# A nanobody against the glutamate 5-kinase PUA domain

The target is the PUA domain of glutamate 5-kinase from *Aliivibrio fischeri*.

Target sequence: KGSIVIDEGAVNAVQQKGSSLLSKGITEVSGHFVRGGVAKIVNTKGELIARGISRYSSDDLSKILGKHSQDIYAVLGYE

Starting nanobody, numbered sequentially along its chain: QVQLQESGGGLVQAGGSLRLSCTTSGRTSSLDLLSWFRQAPGEEREFVGAIDIPSGPTDYADSVKGRFTISRDNAKNTFYLQMNSLKTEDTAVYYCAAVGGDIVVNLNDFAYWGQGTQVTVSS

Computed backbone of the complex, before any changes:
């Protein structure tokens, strides 16, 4: 139902190690997904890199785009 | 290592209720999300719902929202899936899975999975 766009560095990390991403590597969130729901992980050209799940809903993830992990509590009221 | 074990599955008539349990053990302090998935024969695994382990917010797939509820008992290291108003399309093997991290890809490799528990809803 939705997509998470990641930058080149995050694409390389996923393709080499393939486990988890920090929100810092995310450039855009599109569509709608809930916490734990499956979303497409795409590069900046829209090409599918992987499918995964997000700890955060699409709404919450949009609020924290590009922020450092320590700032997430200040934005969301939780981490 | 983290271990997950589901229990509580069984046969129930449509309209009935069932509560599944997911008991966790091992090094659980690094986990961020506990999710329930289900899989019917010949179908892909389907997301059901999830709970943020540190803080508690929950979300659900549209198909179960309002009918299923995730909760936990920290004293028993157990998460629950309360399933109400069951329908025949809820028939599946139900799995709990746990992950650490903000965005997790390759769930088969990087999530901890239970063995599954069968839920069968008869009409």
């Amino acid at each position: 139902k939705g997509s998470i766009v990641i930058d080149e560095g995050a694409v390389n990390a996923v393709q080499q190690k393939g486990s988890s991403l920090l929100s810092k590597g995310i450039t855009e969130v599109s569509g709608h997904f809930v916490r734990g729901g499956v979303a497409k992980i795409v590069n900046t050209k829209g090409e599918l890199i992987a499918r995964g799940i997000s700890r955060y809903s699409s709404d919450d993830l949009s609020k924290i785009l590009g922020k450092h992990s320590q700032d997430i509590y200040a934005v969301l009221g939780y981490e | 290592q983290v271990q997950l074990q589901e229990s509580g599955g069984g046969l129930v008539q449509a309209g009935g209720s069932l509560r599944l349990s997911c008991t966790t053990s091992g090094r659980t302090s690094s986990l961020d999300l506990l999710s329930w998935f289900r899989q019917a024969p010949g179908e892909e695994r389907e997301f059901v719902g999830a709970i943020d382990i540190p803080s508690g917010p929950t979300d659900y797939a549209d198909s179960v929202k309002g009918r299923f509820t995730i909760s936990r008992d920290n004293a028993k290291n157990t998460f629950y899936l309360q399933m109400n108003s069951l329908k025949t399309e809820d028939t599946a093997v139900y799995y709990c899975a746990a992950v650490g991290g903000d965005i997790v890809v390759n769930l088969n490799d990087f999530a901890y999975w239970g063995q599954g528990t069968q839920v069968t809803v008869s009409s």

Every complex here is a computed model, and every outcome is a prediction rather than a measurement.

## Step 1: F110N

F110N, in the binder's CDR3 loop, is a predicted gain and becomes the baseline. Phe110 lies against target Gly18 and Ser19, whereas Asn110 only grazes Ser19. Elsewhere, binder Thr58 gains a hydrogen bond to target Arg35, and binder Asn106 loses its bond to Gly18. This glycine- and serine-rich target loop may prefer a small polar neighbour.

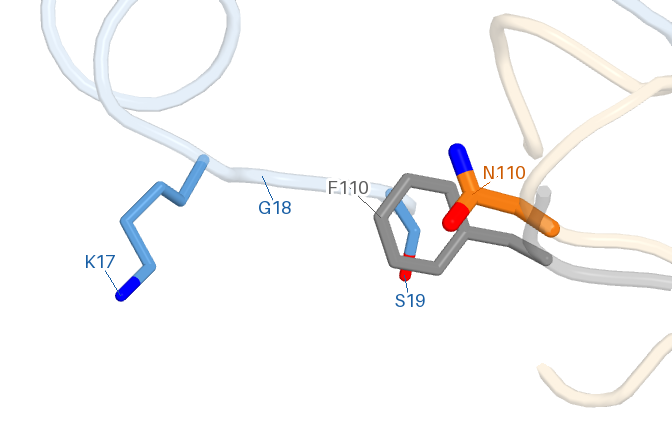
F110N beside target Lys17, Gly18 and Ser19, with the old side chain gray, the new one orange and target residues blue. These views use one predicted model apiece and draw its polar contacts as dashes; the discussion ignores those that don't recur across predictions.

## Step 2: I103P

I103P, also in CDR3, brings a large predicted gain and is carried forward. Ile103 sits among target Ile4, Leu21, Ile26, Ser54 and Leu61, pairing its backbone with Leu21. Pro103 instead touches target Ser20 and makes a backbone hydrogen bond to Arg55.

The pose shifts, bringing binder Phe37 against target Val38 and Ile53. Proline has no backbone NH to donate and stiffens the chain, so it may favor a different alignment of CDR3 along the target.

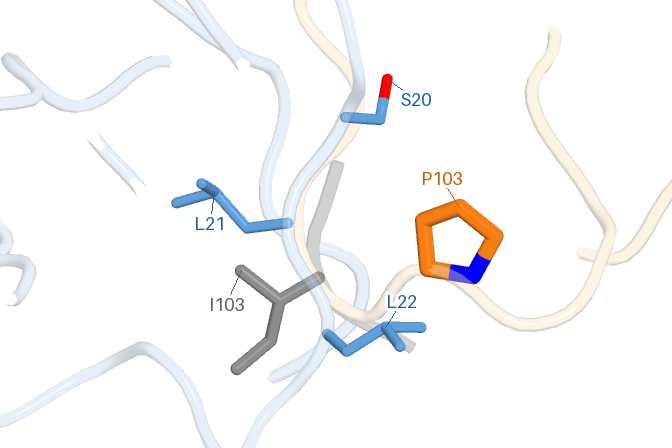
I103P near target Ser20, Leu21 and Leu22, with the old binder laid onto the new pose.

## Step 3: D59W+N106H

D59W+N106H is predicted to be helpful, and both changes join the baseline. In CDR2, Asp59 touches target Val34 and forms a salt bridge with Arg35; Trp59 rests against that arginine and hydrogen-bonds to its backbone. In CDR3, His106 keeps the asparagine's backbone pairing with target Ile53 and adds contact with Arg55. Aromatic rings often sit well against arginine, but neither change can be credited separately.

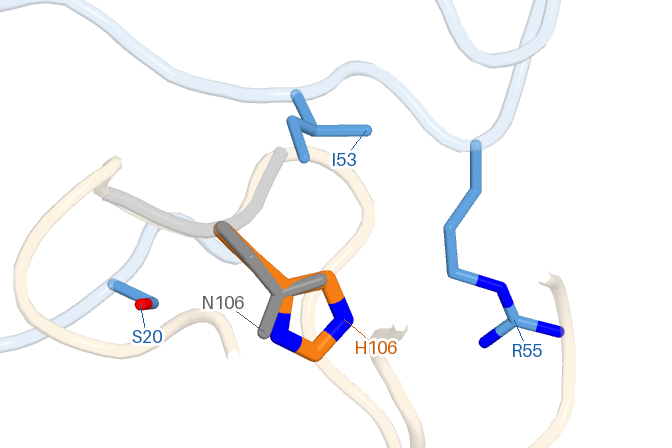
N106H with target Ser20, Ile53 and Arg55.

## Step 4: H106L

H106L gives a large predicted loss, so His106 stays. Leucine preserves the backbone bond to target Ile53 but loses contact with Arg55, as does binder Asp32. Since the backbone pairing survives, the side chain probably matters: a polar ring may suit the nearby arginine better than a branched hydrocarbon.

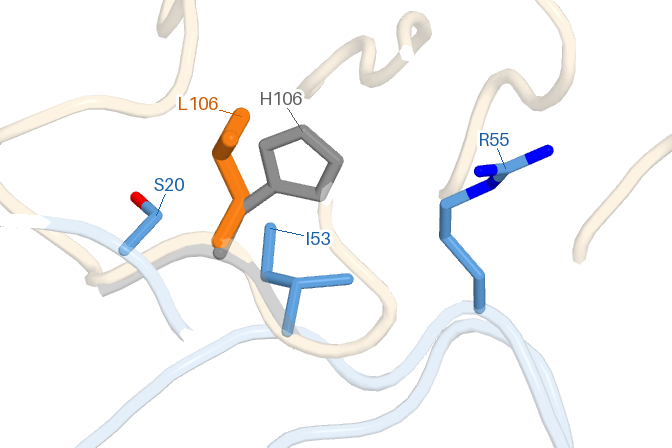
H106L with target Ser20, Ile53 and Arg55.

## Step 5: V104K

V104K, in CDR3, is predicted to be very harmful and is dropped. Val104 nestles against target Leu22, Ser23, Tyr56 and Leu61. Lysine retains the backbone bonds to target Leu21 and Arg55 and reaches Ile64, but gives up Leu22 and Leu61. The likely cost is placing a charge in largely hydrophobic surroundings.

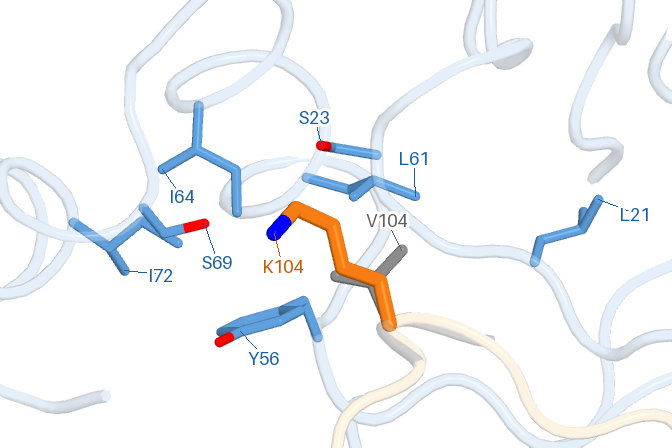
V104K among target Leu21, Ser23, Tyr56, Leu61, Ile64, Ser69 and Ile72.

## Step 6: L33Y

A large predicted loss follows L33Y in CDR1, and the baseline stands. Leu33 touches target Gly36. Tyrosine keeps that contact, reaches Ile53 and Arg55, and hydrogen-bonds to the target backbone at Ser54 and Arg55. Although binder Asp32 loses contact with Arg55, the contacts do not readily explain so large a setback.

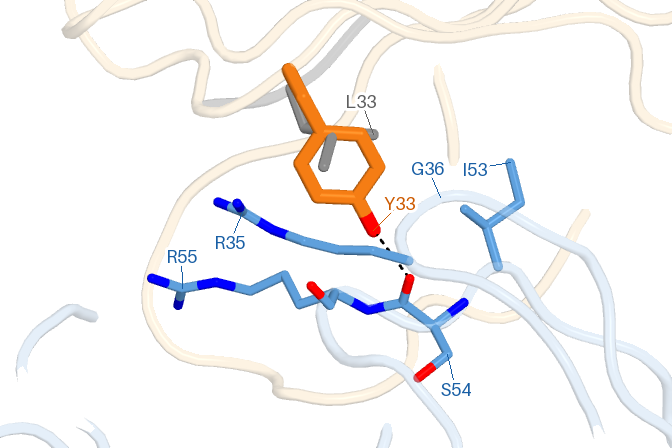
L33Y with target Arg35, Gly36, Ile53, Ser54 and Arg55.

## Step 7: G101W

G101W, in CDR3, is predicted to be strongly harmful and is not kept. Both residues make a backbone hydrogen bond to target Arg55, and the added ring finds no new partner. Meanwhile, binder Asp32, Leu33 and Phe37 lose touch with target Arg55, Gly36 and Ile53, respectively. The loop may need glycine's small size or backbone freedom.

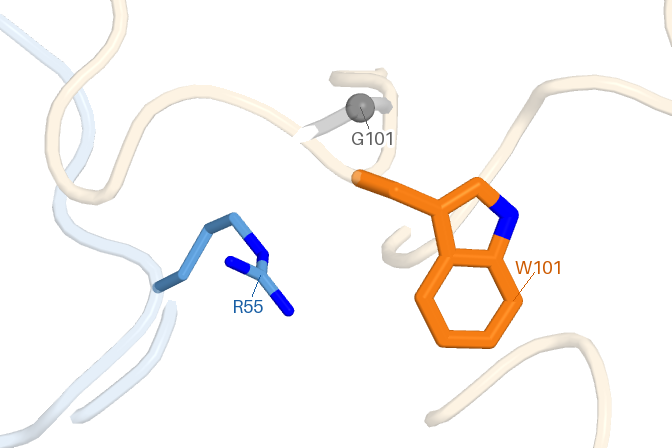
G101W beside target Arg55.

## Step 8: N110L

With N110L the predicted loss is large, so asparagine remains. In the current baseline, Asn110 hydrogen-bonds to target Ser20 and the backbone of Gly18. Leucine lies along Gly18, Ser19 and Ser20, but its side chain cannot form such bonds. Together with step 1, this suggests that polarity matters more here than hydrophobic coverage.

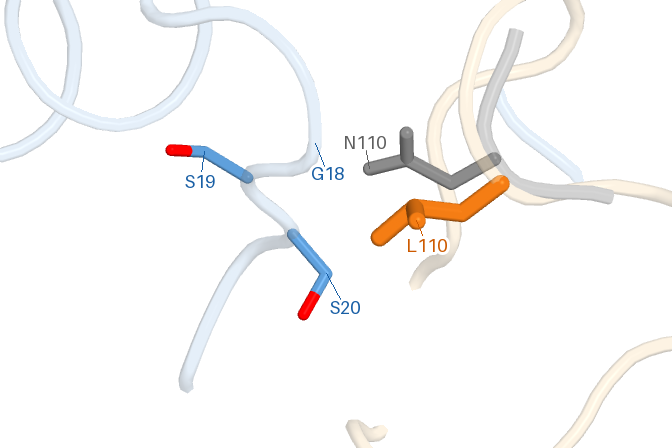
N110L with target Gly18, Ser19 and Ser20.

## Step 9: V99I

V99I, in CDR3, is predicted to be harmless but no real improvement, and Val99 stays. Isoleucine keeps valine's contact with target Ile53 and extends to Arg55, while binder His106 loses contact with that arginine. The extra carbon may simply exchange one interaction for another.

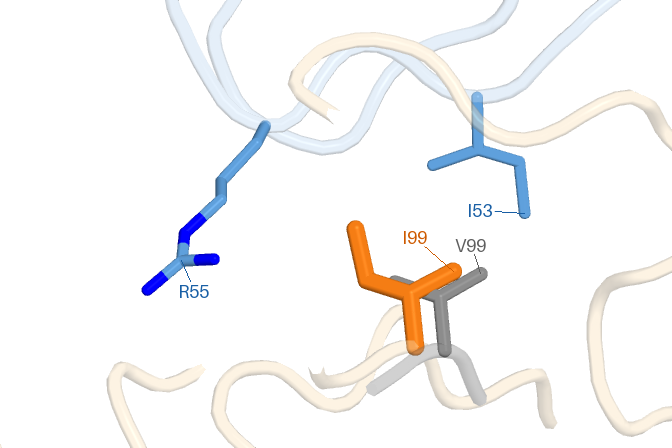
V99I with target Ile53 and Arg55.

## Step 10: V105D

V105D causes a large predicted loss and is discarded. In CDR3, Val105 fits against target Ile4, Leu21, Gly52 and Ser54 and pairs its backbone with Leu21. With aspartate, the pose shifts and these contacts vanish, leaving only a faint touch on target Tyr78. Stripping water from a carboxylate is costly, which probably keeps it out of valine's site.

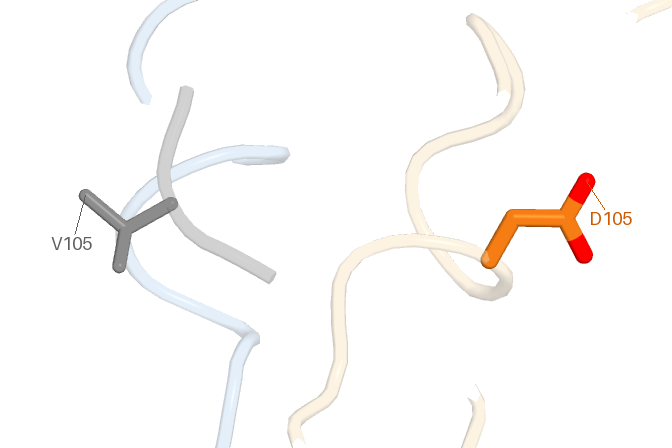
V105D with the old binder laid onto the new pose and no target residue near enough to draw.

## Step 11: A50W+V99D

The pair A50W+V99D is predicted to be very harmful, and neither change is kept. In the baseline, Ala50 of CDR2 just brushes target Arg35, while Val99 rests on target Ile53. The variant has no reliable modelled placement, so its contacts cannot be interpreted. Added bulk, a charge beside Ile53, or both could be responsible.

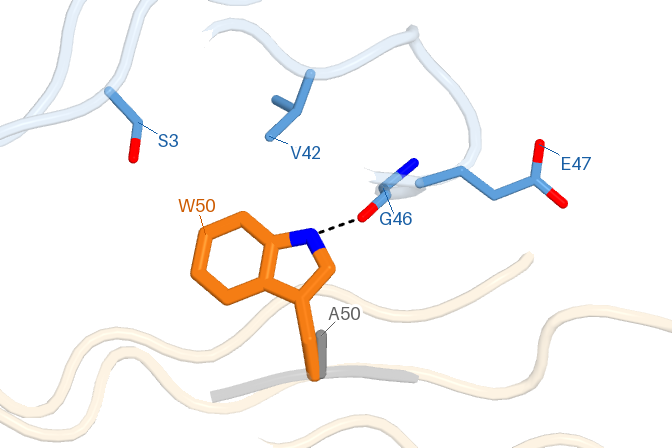
A50W with target Ser3, Val42, Gly46 and Glu47, the old binder laid onto the new pose.

## Step 12: V104W

V104W is predicted to be about neutral, leaving valine in the baseline. Tryptophan preserves valine's backbone bonds and contacts and also reaches target Ile64 and Ile72. Binder Asp32 and His106 lose contact with target Arg55, perhaps offsetting any benefit. Evidently there is room here, so lysine's problem in step 5 is more likely charge than size.

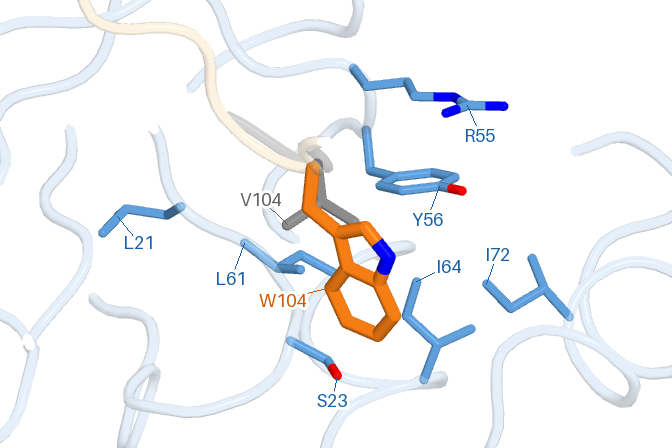
V104W among target Leu21, Ser23, Arg55, Tyr56, Leu61, Ile64 and Ile72.

## Step 13: D52W+N108W

D52W+N108W produces a large predicted loss and is set aside. In CDR2, Trp52 touches target Arg35 and Arg55 but forfeits aspartate's salt bridge to Arg35. In CDR3, Trp108 keeps asparagine's backbone bond and contact with target Arg51 and adds Val38. Binder Leu33 and Ser35 also lose their hold on target Gly36. The missing salt bridge is a plausible cause, though the two changes are not tested apart.

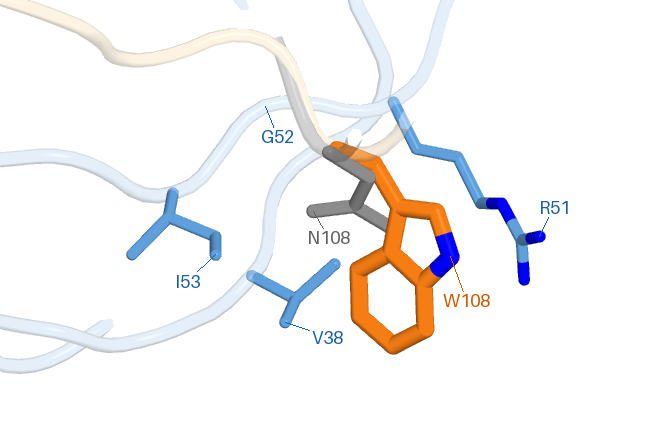
N108W with target Val38, Arg51, Gly52 and Ile53.

## Step 14: H106D

H106D is a slight predicted loss, so histidine is retained. Aspartate keeps the backbone bond to target Ile53 and replaces histidine's contact with Arg55 by a salt bridge, while binder Val104 loses target Leu61. It fares much better than leucine, suggesting that engaging Arg55 is useful, even though an opposite charge does not improve on the ring.

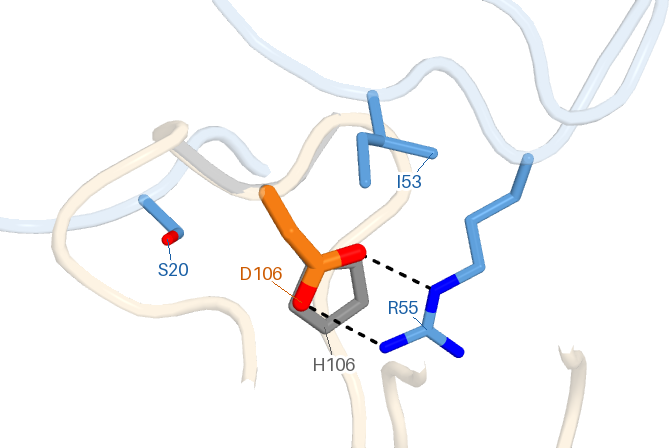
H106D with target Ser20, Ile53 and Arg55.

## Step 15: P103G+V105T

P103G+V105T is predicted to be strongly harmful and is not adopted. Gly103 trades proline's contact with target Ser20 for a backbone hydrogen bond to Arg55. Thr105 still pairs with target Leu21, touches Ile41 and hydrogen-bonds to the Ile53 backbone, but loses Ile4, Gly52 and Ser54. A looser loop or a hydroxyl in a hydrophobic site could explain the loss; their effects cannot be separated here.

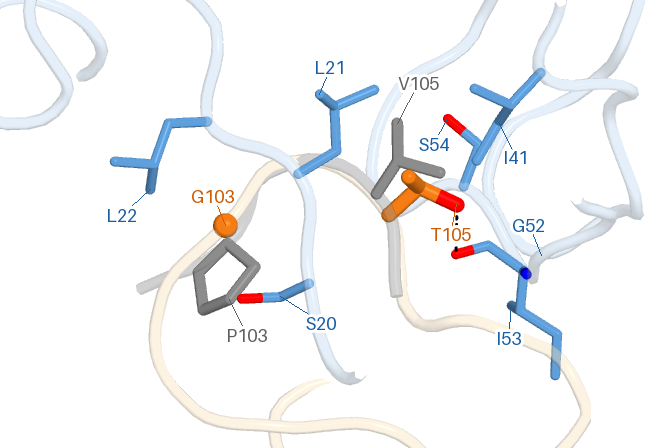
P103G+V105T with target Ser20, Leu21, Leu22, Ile41, Gly52, Ile53 and Ser54.

## The final design: F110N+I103P+D59W+N106H

The best design is the baseline reached in step 3. It is a large predicted gain over the start, and its interface is modelled with confidence.

Final sequence: QVQLQESGGGLVQAGGSLRLSCTTSGRTSSLDLLSWFRQAPGEEREFVGAIDIPSGPTWYADSVKGRFTISRDNAKNTFYLQMNSLKTEDTAVYYCAAVGGDPVVHLNDNAYWGQGTQVTVSS

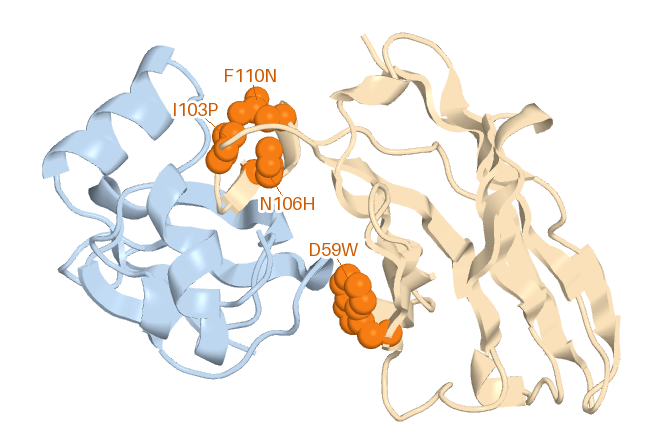
The whole final complex, with the target pale blue, the binder pale orange and side chains that differ from the start as orange spheres.

## What this target wants from a binder

The predictions favor a CDR3 whose residues 104, 105, 106 and 108 pair with the target backbone across Leu21, Arg51, Ile53 and Arg55. Gly101 and Pro103 probably help shape this loop. Position 104 suits a hydrophobic side chain, either valine or tryptophan, while 105 does best with valine and 99 accepts valine or isoleucine. Histidine is preferred at 106, beside target Arg55, and asparagine at 110, beside target Gly18 and Ser20.

Outside CDR3, the favored design meets target Arg35 with binder Asp52 and Trp59. Framework Phe37 and Phe47 cover the patch around target Gly37, and binder Trp113 rests on target Ile53.

The predictions argue against lysine at binder position 104, aspartate at 105, leucine at 106 or 110, and large aromatics at 33 or 101. Added contacts alone are a poor guide, since a larger side chain can gain partners while others are lost elsewhere.